The binder covers a mostly helical surface on a Zf-HC2 domain-containing protein from Vibrio. One part, near the target's N-terminus, is largely polar, while the other offers a strip of aromatic and aliphatic side chains bordered by glutamines and arginines.

Target sequence: MMNCKQATRLLSEKQDRPLTTKEKITLHMHTAMCKACRRFGQQMVQIRMMSKSYLAPTEDRKQNKK

Starting minibinder, 88 residues: PSLRELLERFLRKLEELARLIEEVAKKVKDPRDAFIVREYAEYVKNAREHFESMAKNGELASEHVYKQQMSDGNDMERVLELILEKAN

Here is the predicted structure of the unmutated complex.
Amino acid sequence: MMNCKQATRLLSEKQDRPLTTKEKITLHMHTAMCKACRRFGQQMVQIRMMSKSYLAPTEDRKQNKK
Amino acid sequence: PSLRELLERFLRKLEELARLIEEVAKKVKDPRDAFIVREYAEYVKNAREHFESMAKNGELASEHVYKQQMSDGNDMERVLELILEKAN
């Protein structure tokens, strides 16, 4: 069945390409049973959102520093 | 570079981030920044454990994974530097 190496690869590739239906189903089955891969996938998404938001040039950030 | 070499570079990046996180955590004042620092610390710890555990089983990730992880690590470093500047 899918192992942690394969799940980690799909979690990463999901960010750059759509997964096929079979890949989505297989990945979801793995993450339902493997806390490590589930946590890693969730944290990777969260970390990217936080970093991207913080680094984005917005008028709100510049005005808040005045 | 080999997959093993890419892993070692990523683990060194995580170590560098951990040290920067500790420095920033001592000085952070803004609660929203403090939350980010805590989440970064948890991610760094869990990512190190995840990739080290896979490597013990001979399961090295792919070049794509390491490239993305290094890019994310560089962004985290920039955020941490900005938070530190604000706290100084």

The binder meets this surface with helices 2 and 3 and the loop between them. All structures and binding outcomes here are computed, not measured. Each mutant is built on, and compared with, the working design, the best so far.

## N46D

Q: What does N46D do in helix 2?

A: The modelled interface holds steady. Aspartate keeps asparagine's hydrogen bond to target Q43 and adds a salt bridge to target R39, without a net benefit. The working design keeps N46.

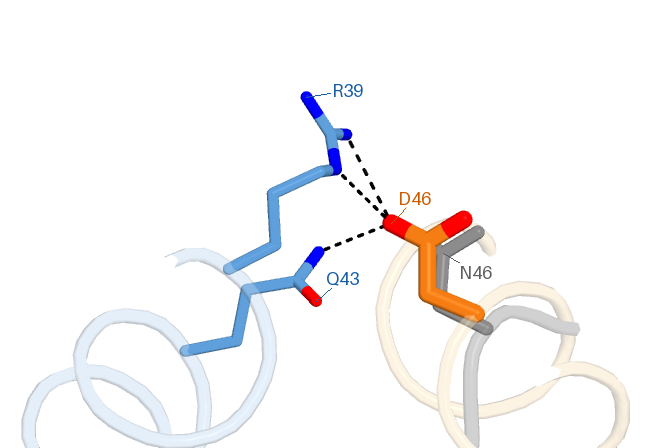
N46D beside target R39 and Q43, with the old side chain gray, the new one orange and target residues blue. Only one of the repeated predictions is pictured each time, with dashes for its possible hydrogen bonds; the description keeps to bonds found in a majority of the models.

## E42I

Q: How does a hydrophobic swap in helix 2, E42I, fare?

A: It makes little difference and is not kept. Both side chains only graze target Q43, so isoleucine probably has little to bury against.

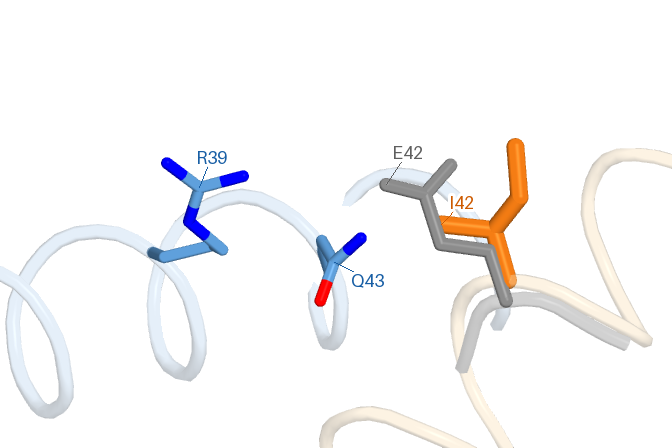
E42I near target R39 and Q43.

## E39K

Q: What if E39K reverses a charge on helix 2?

A: The modelled interface is about as good, and E39 stays. Lysine gives up the hydrogen bond to target Q46 but lies against target Q46 and M50, suggesting that bond is dispensable.

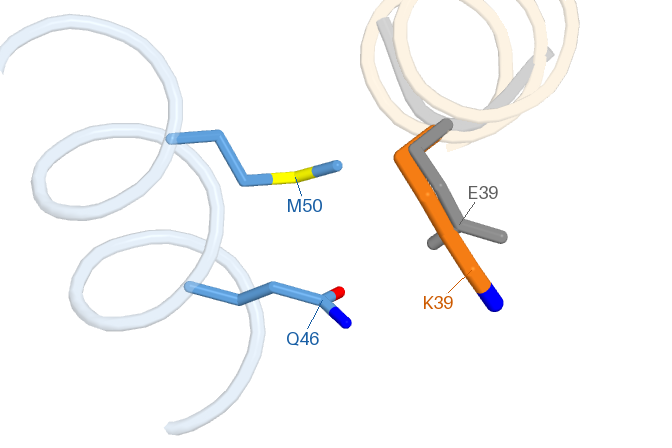
E39K with target Q46 and M50.

## Y43E and I83L

Q: What comes of pairing Y43E in helix 2 with I83L in helix 3?

A: There is no clear change, and neither is kept. Tyrosine touches target F40, Q43 and I47, whereas glutamate reaches only the last. Leucine preserves isoleucine's contact with target Y54, though binder D33 loses its hold there. The contacts don't explain why these losses are tolerated.

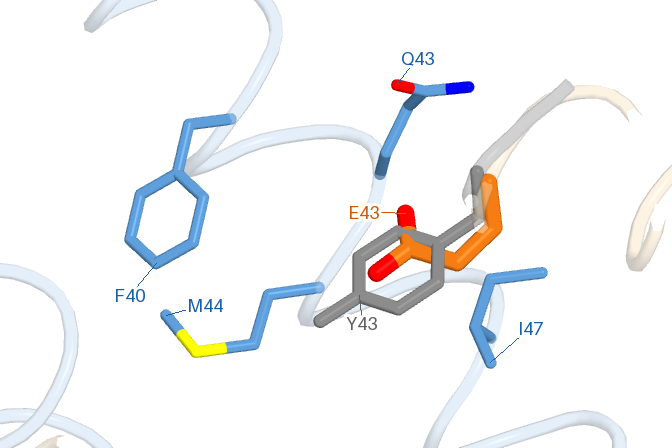
Y43E among target F40, Q43, M44 and I47.

## D75N

Q: Does removing a helix 3 charge with D75N matter?

A: Not appreciably, so D75 remains. The similarly shaped asparagine rests against target L55 just as aspartate does.

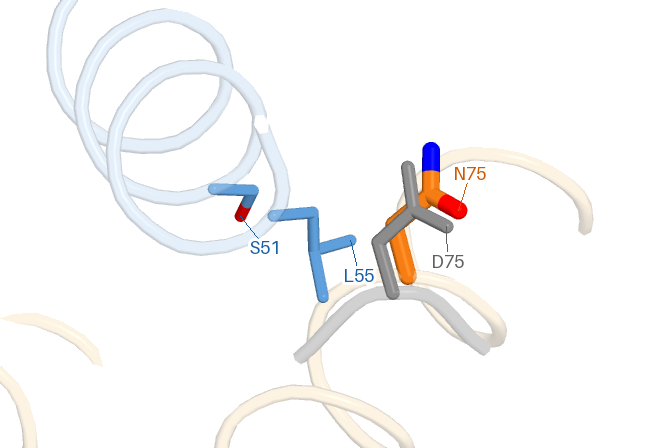
D75N beside target S51 and L55.

## E59H

Q: What about E59H in the loop?

A: The modelled interface comes out level, and the mutation is dropped. Histidine keeps the contact with target K5 and also reaches target N3, while binder H64 loses its hydrogen bond to target D16. These shifts may cancel.

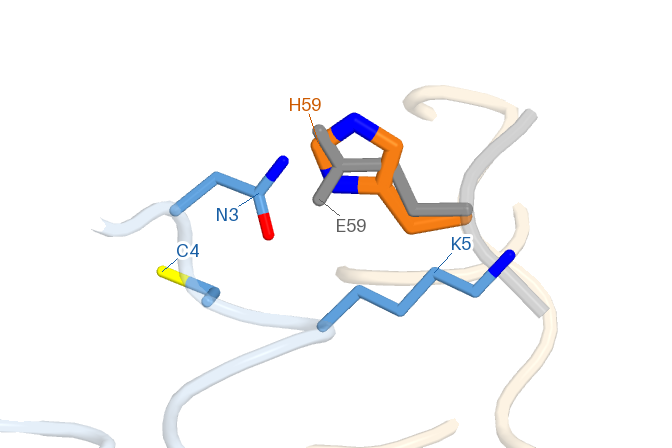
E59H with target N3, C4 and K5.

## I36L

Q: How does helix 2 take to I36L?

A: The result is much the same, so I36 stays. Either isomer gives target M50 and Y54 a hydrophobic partner, and the branching seems unimportant.

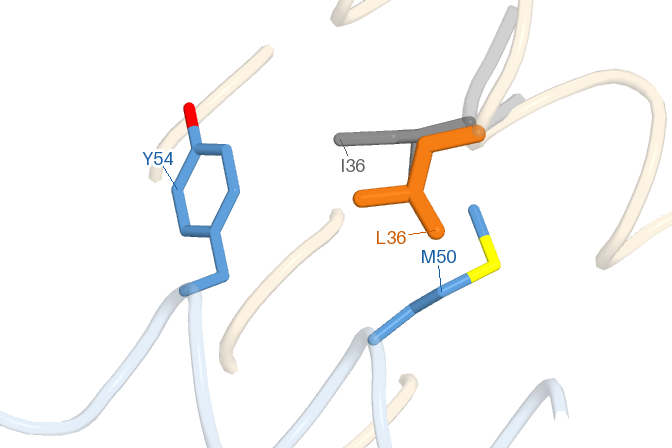
I36L against target M50 and Y54.

## V79W

Q: What happens when V79W puts a large ring on helix 3?

A: The modelled interface deteriorates, and V79 is retained. Valine nestles among target S51, Y54 and L55, but tryptophan loses the tyrosine. Binder D33, F35 and D75 also lose contacts, suggesting that the bulk disturbs how the helices sit.

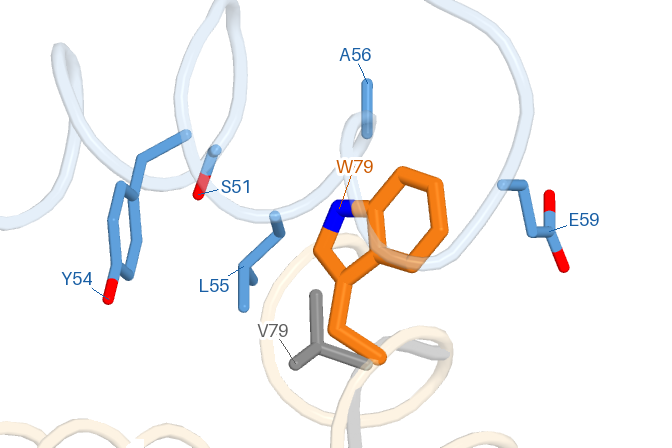
V79W with target S51, Y54, L55, A56 and E59.

## Y40F and K86R

Q: How do Y40F in helix 2 and K86R in helix 3 fare together?

A: The modelled interface neither improves nor deteriorates, and both are set aside. Phenylalanine still meets target I47 but lacks the hydroxyl that bonds to target S51. Arginine hydrogen-bonds to target Y54, which lysine only skims, perhaps compensating.

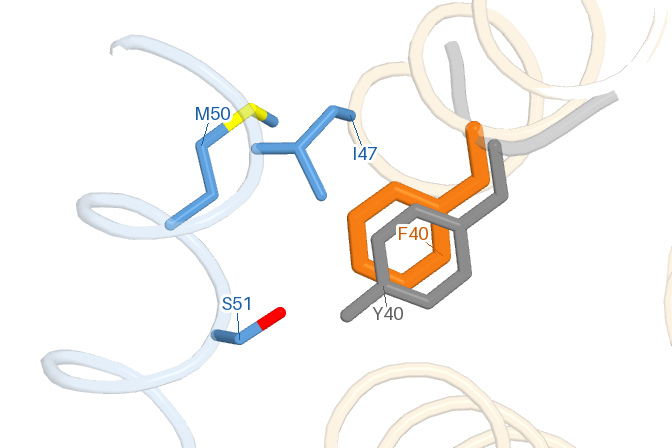
Y40F near target I47, M50 and S51.

## H64F and D75T

Q: What do H64F and D75T, both in helix 3, do?

A: The modelled interface improves, and both enter the working design. Phenylalanine gives up histidine's hydrogen bonds to target S12 and D16, but lies across both and reaches target E13. Threonine largely withdraws from target L55, and binder V65 gains contact with target R9. Covering this polar patch with a nonpolar ring may help, though this mutant cannot divide the credit.

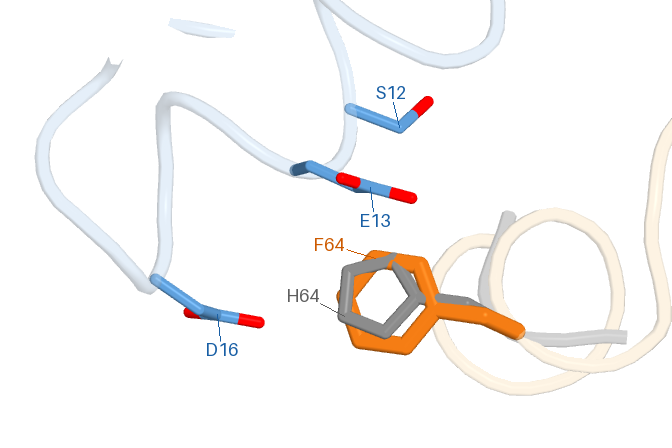
H64F with target S12, E13 and D16.

## N46H

Q: How does a ring in helix 2, from N46H, compare?

A: It leaves the modelled interface about even, so N46 stays. Histidine hydrogen-bonds to target R39 as well as Q43, while binder E59 loses touch with target K5. Again, an added polar link to that arginine brings no net gain.

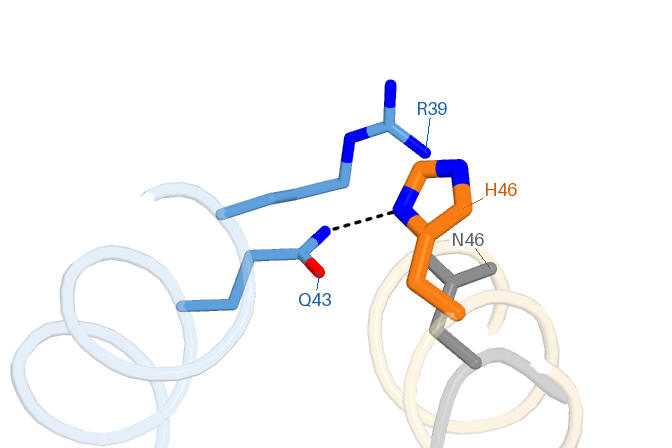
N46H beside target R39 and Q43.

## S62P

Q: What follows from S62P in the loop?

A: This mutation improves the modelled interface and is carried forward. Serine hardly reaches target R9, whereas proline sits against it. Binder F64 takes over from V65 in touching that arginine, and binder E59 reaches target N3. Proline's constrained backbone may steady the loop in a shape that fits.

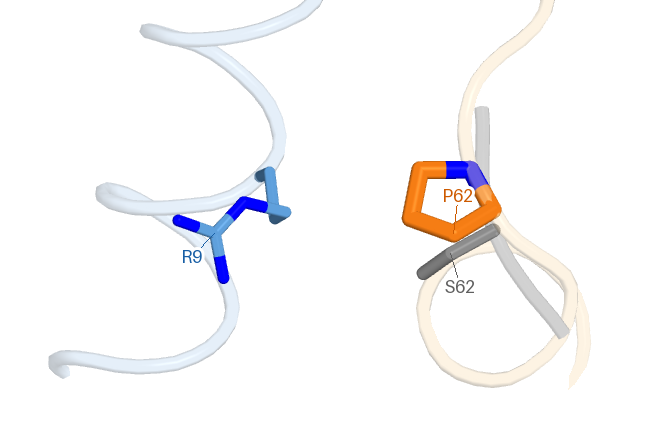
S62P next to target R9.

## N46D and E59M

Q: What if N46D in helix 2 accompanies E59M in the loop?

A: The modelled interface deteriorates, and neither is adopted. Aspartate forms a salt bridge with target R39, and methionine adds target C4 to the loop's contacts. However, binder H50 slips from target A36, and binder D72 fits less closely against target R48. Those losses may outweigh the gains, but either mutation could be responsible.

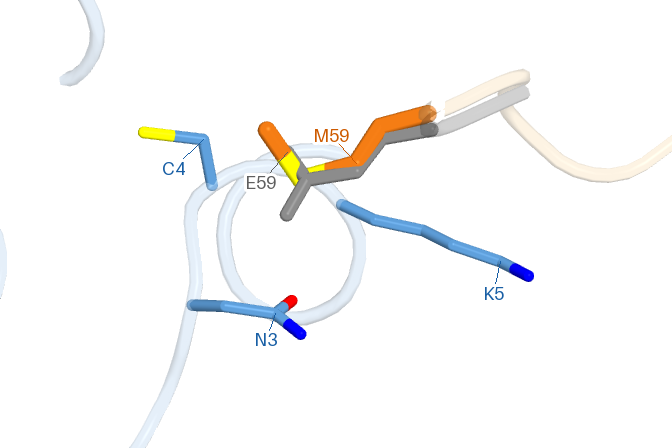
E59M with target N3, C4 and K5.

## T75D

Q: What does restoring helix 3's original aspartate with T75D do?

A: With this reversal the modelled interface deteriorates, so T75 stays. Aspartate regains target L55 and forms a salt bridge to target K52, yet binder H50 and D72 loosen as in the previous mutant. Threonine therefore contributes in this design despite scant contact. Since D75N was neutral earlier, its shape may matter more than its lack of charge.

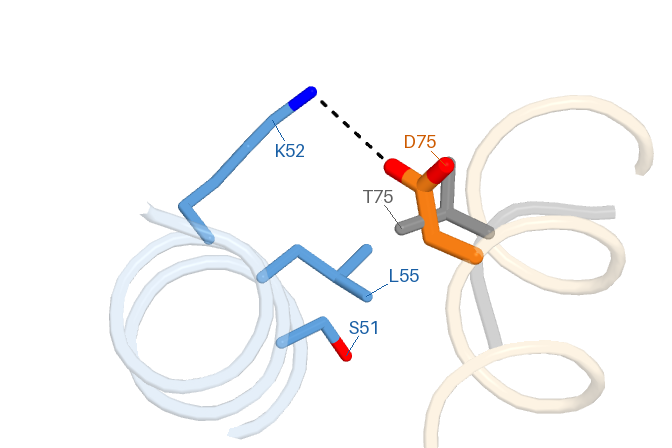
T75D near target S51, K52 and L55.

## Q69N and V79L

Q: How does helix 3 respond to Q69N with V79L?

A: The modelled interface deteriorates sharply, and the pair is discarded. The shorter asparagine nearly loses glutamine's contact with target F40. Leucine keeps valine's partners, but binder L82 parts from target Y54. Lost reach at one site, extra bulk at the other, or both could explain it.

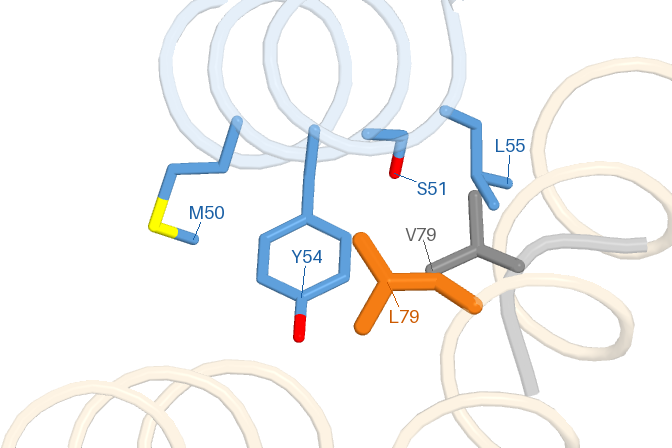
V79L among target M50, S51, Y54 and L55.

## N46D and T75D

Q: What happens with an aspartate on each helix, through N46D and T75D?

A: A large deterioration of the modelled interface follows, and neither is kept. Binder D46 and E42 both form salt bridges to target R39, and binder D75 touches target L55, but binder H50 and D72 loosen again. The drop exceeds that of T75D alone, suggesting that N46D, neutral at the start, carries a cost here.

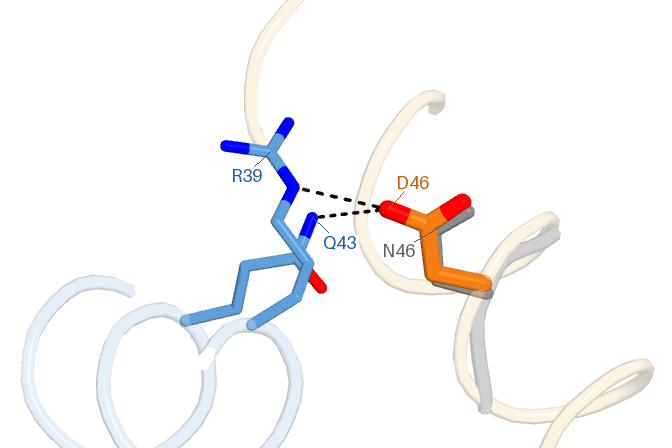
N46D with target R39 and Q43.

## H50M and I83W

Q: What is the effect of H50M in helix 2 with I83W in helix 3?

A: The modelled interface deteriorates markedly, leaving the working design as it is. Methionine still contacts target A36, C37 and F40 but loses histidine's hydrogen bond to target T8. Tryptophan, unlike isoleucine, scarcely meets target Y54, and binder D33 and I36 lose their links to that tyrosine too. Either the missing bond or the bulky ring may be to blame.

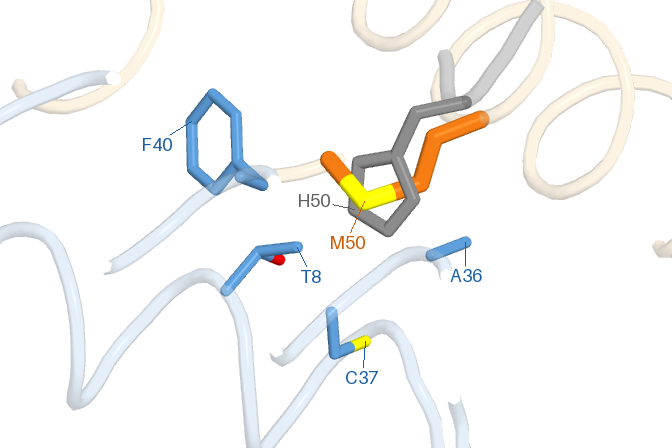
H50M among target T8, A36, C37 and F40.

## What this target wants

The best design carries S62P, H64F and D75T, and its modelled interface is confidently predicted and greatly improved over the start.

Final sequence: PSLRELLERFLRKLEELARLIEEVAKKVKDPRDAFIVREYAEYVKNAREHFESMAKNGELAPEFVYKQQMSDGNTMERVLELILEKAN

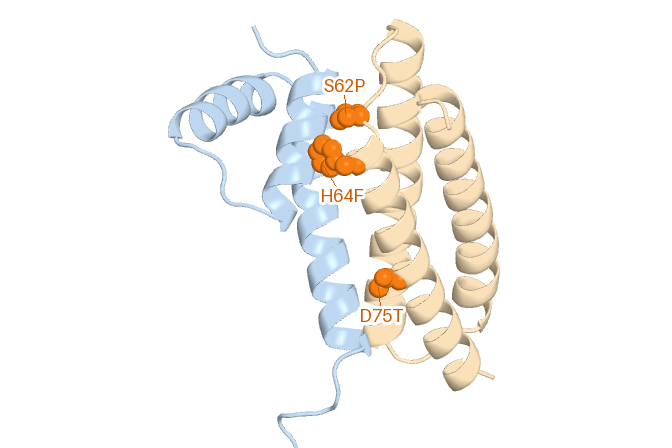
The final complex, with the target pale blue, the binder pale orange and the side chains from S62P, H64F and D75T as orange spheres.

The predictions favor hydrophobic cover along the target's strip. Binder F35, I36, Y40 and M76 meet target I47 or M50, while binder V79, L82 and I83 gather around target Y54. Binder H50, F51 and Q69 surround target F40, with H50 also hydrogen-bonding to target T8, and binder D72 forms a salt bridge to target R48.

They also favor proline at binder position 62, against target R9, and a small threonine at 75. Phenylalanine at 64 belongs to that combination, though it is never tested alone. Binder positions 36, 39 and 42 tolerate the swaps tried.

The models argue against tryptophan at 79 and, in the improved design, aspartate at 75 and probably 46. Evidence from paired mutations also cautions against shortening binder Q69, enlarging V79 or I83, and removing the polar ring of H50. No mutant that adds a salt bridge improves the modelled interface, so close fit appears to be the better guide on this surface.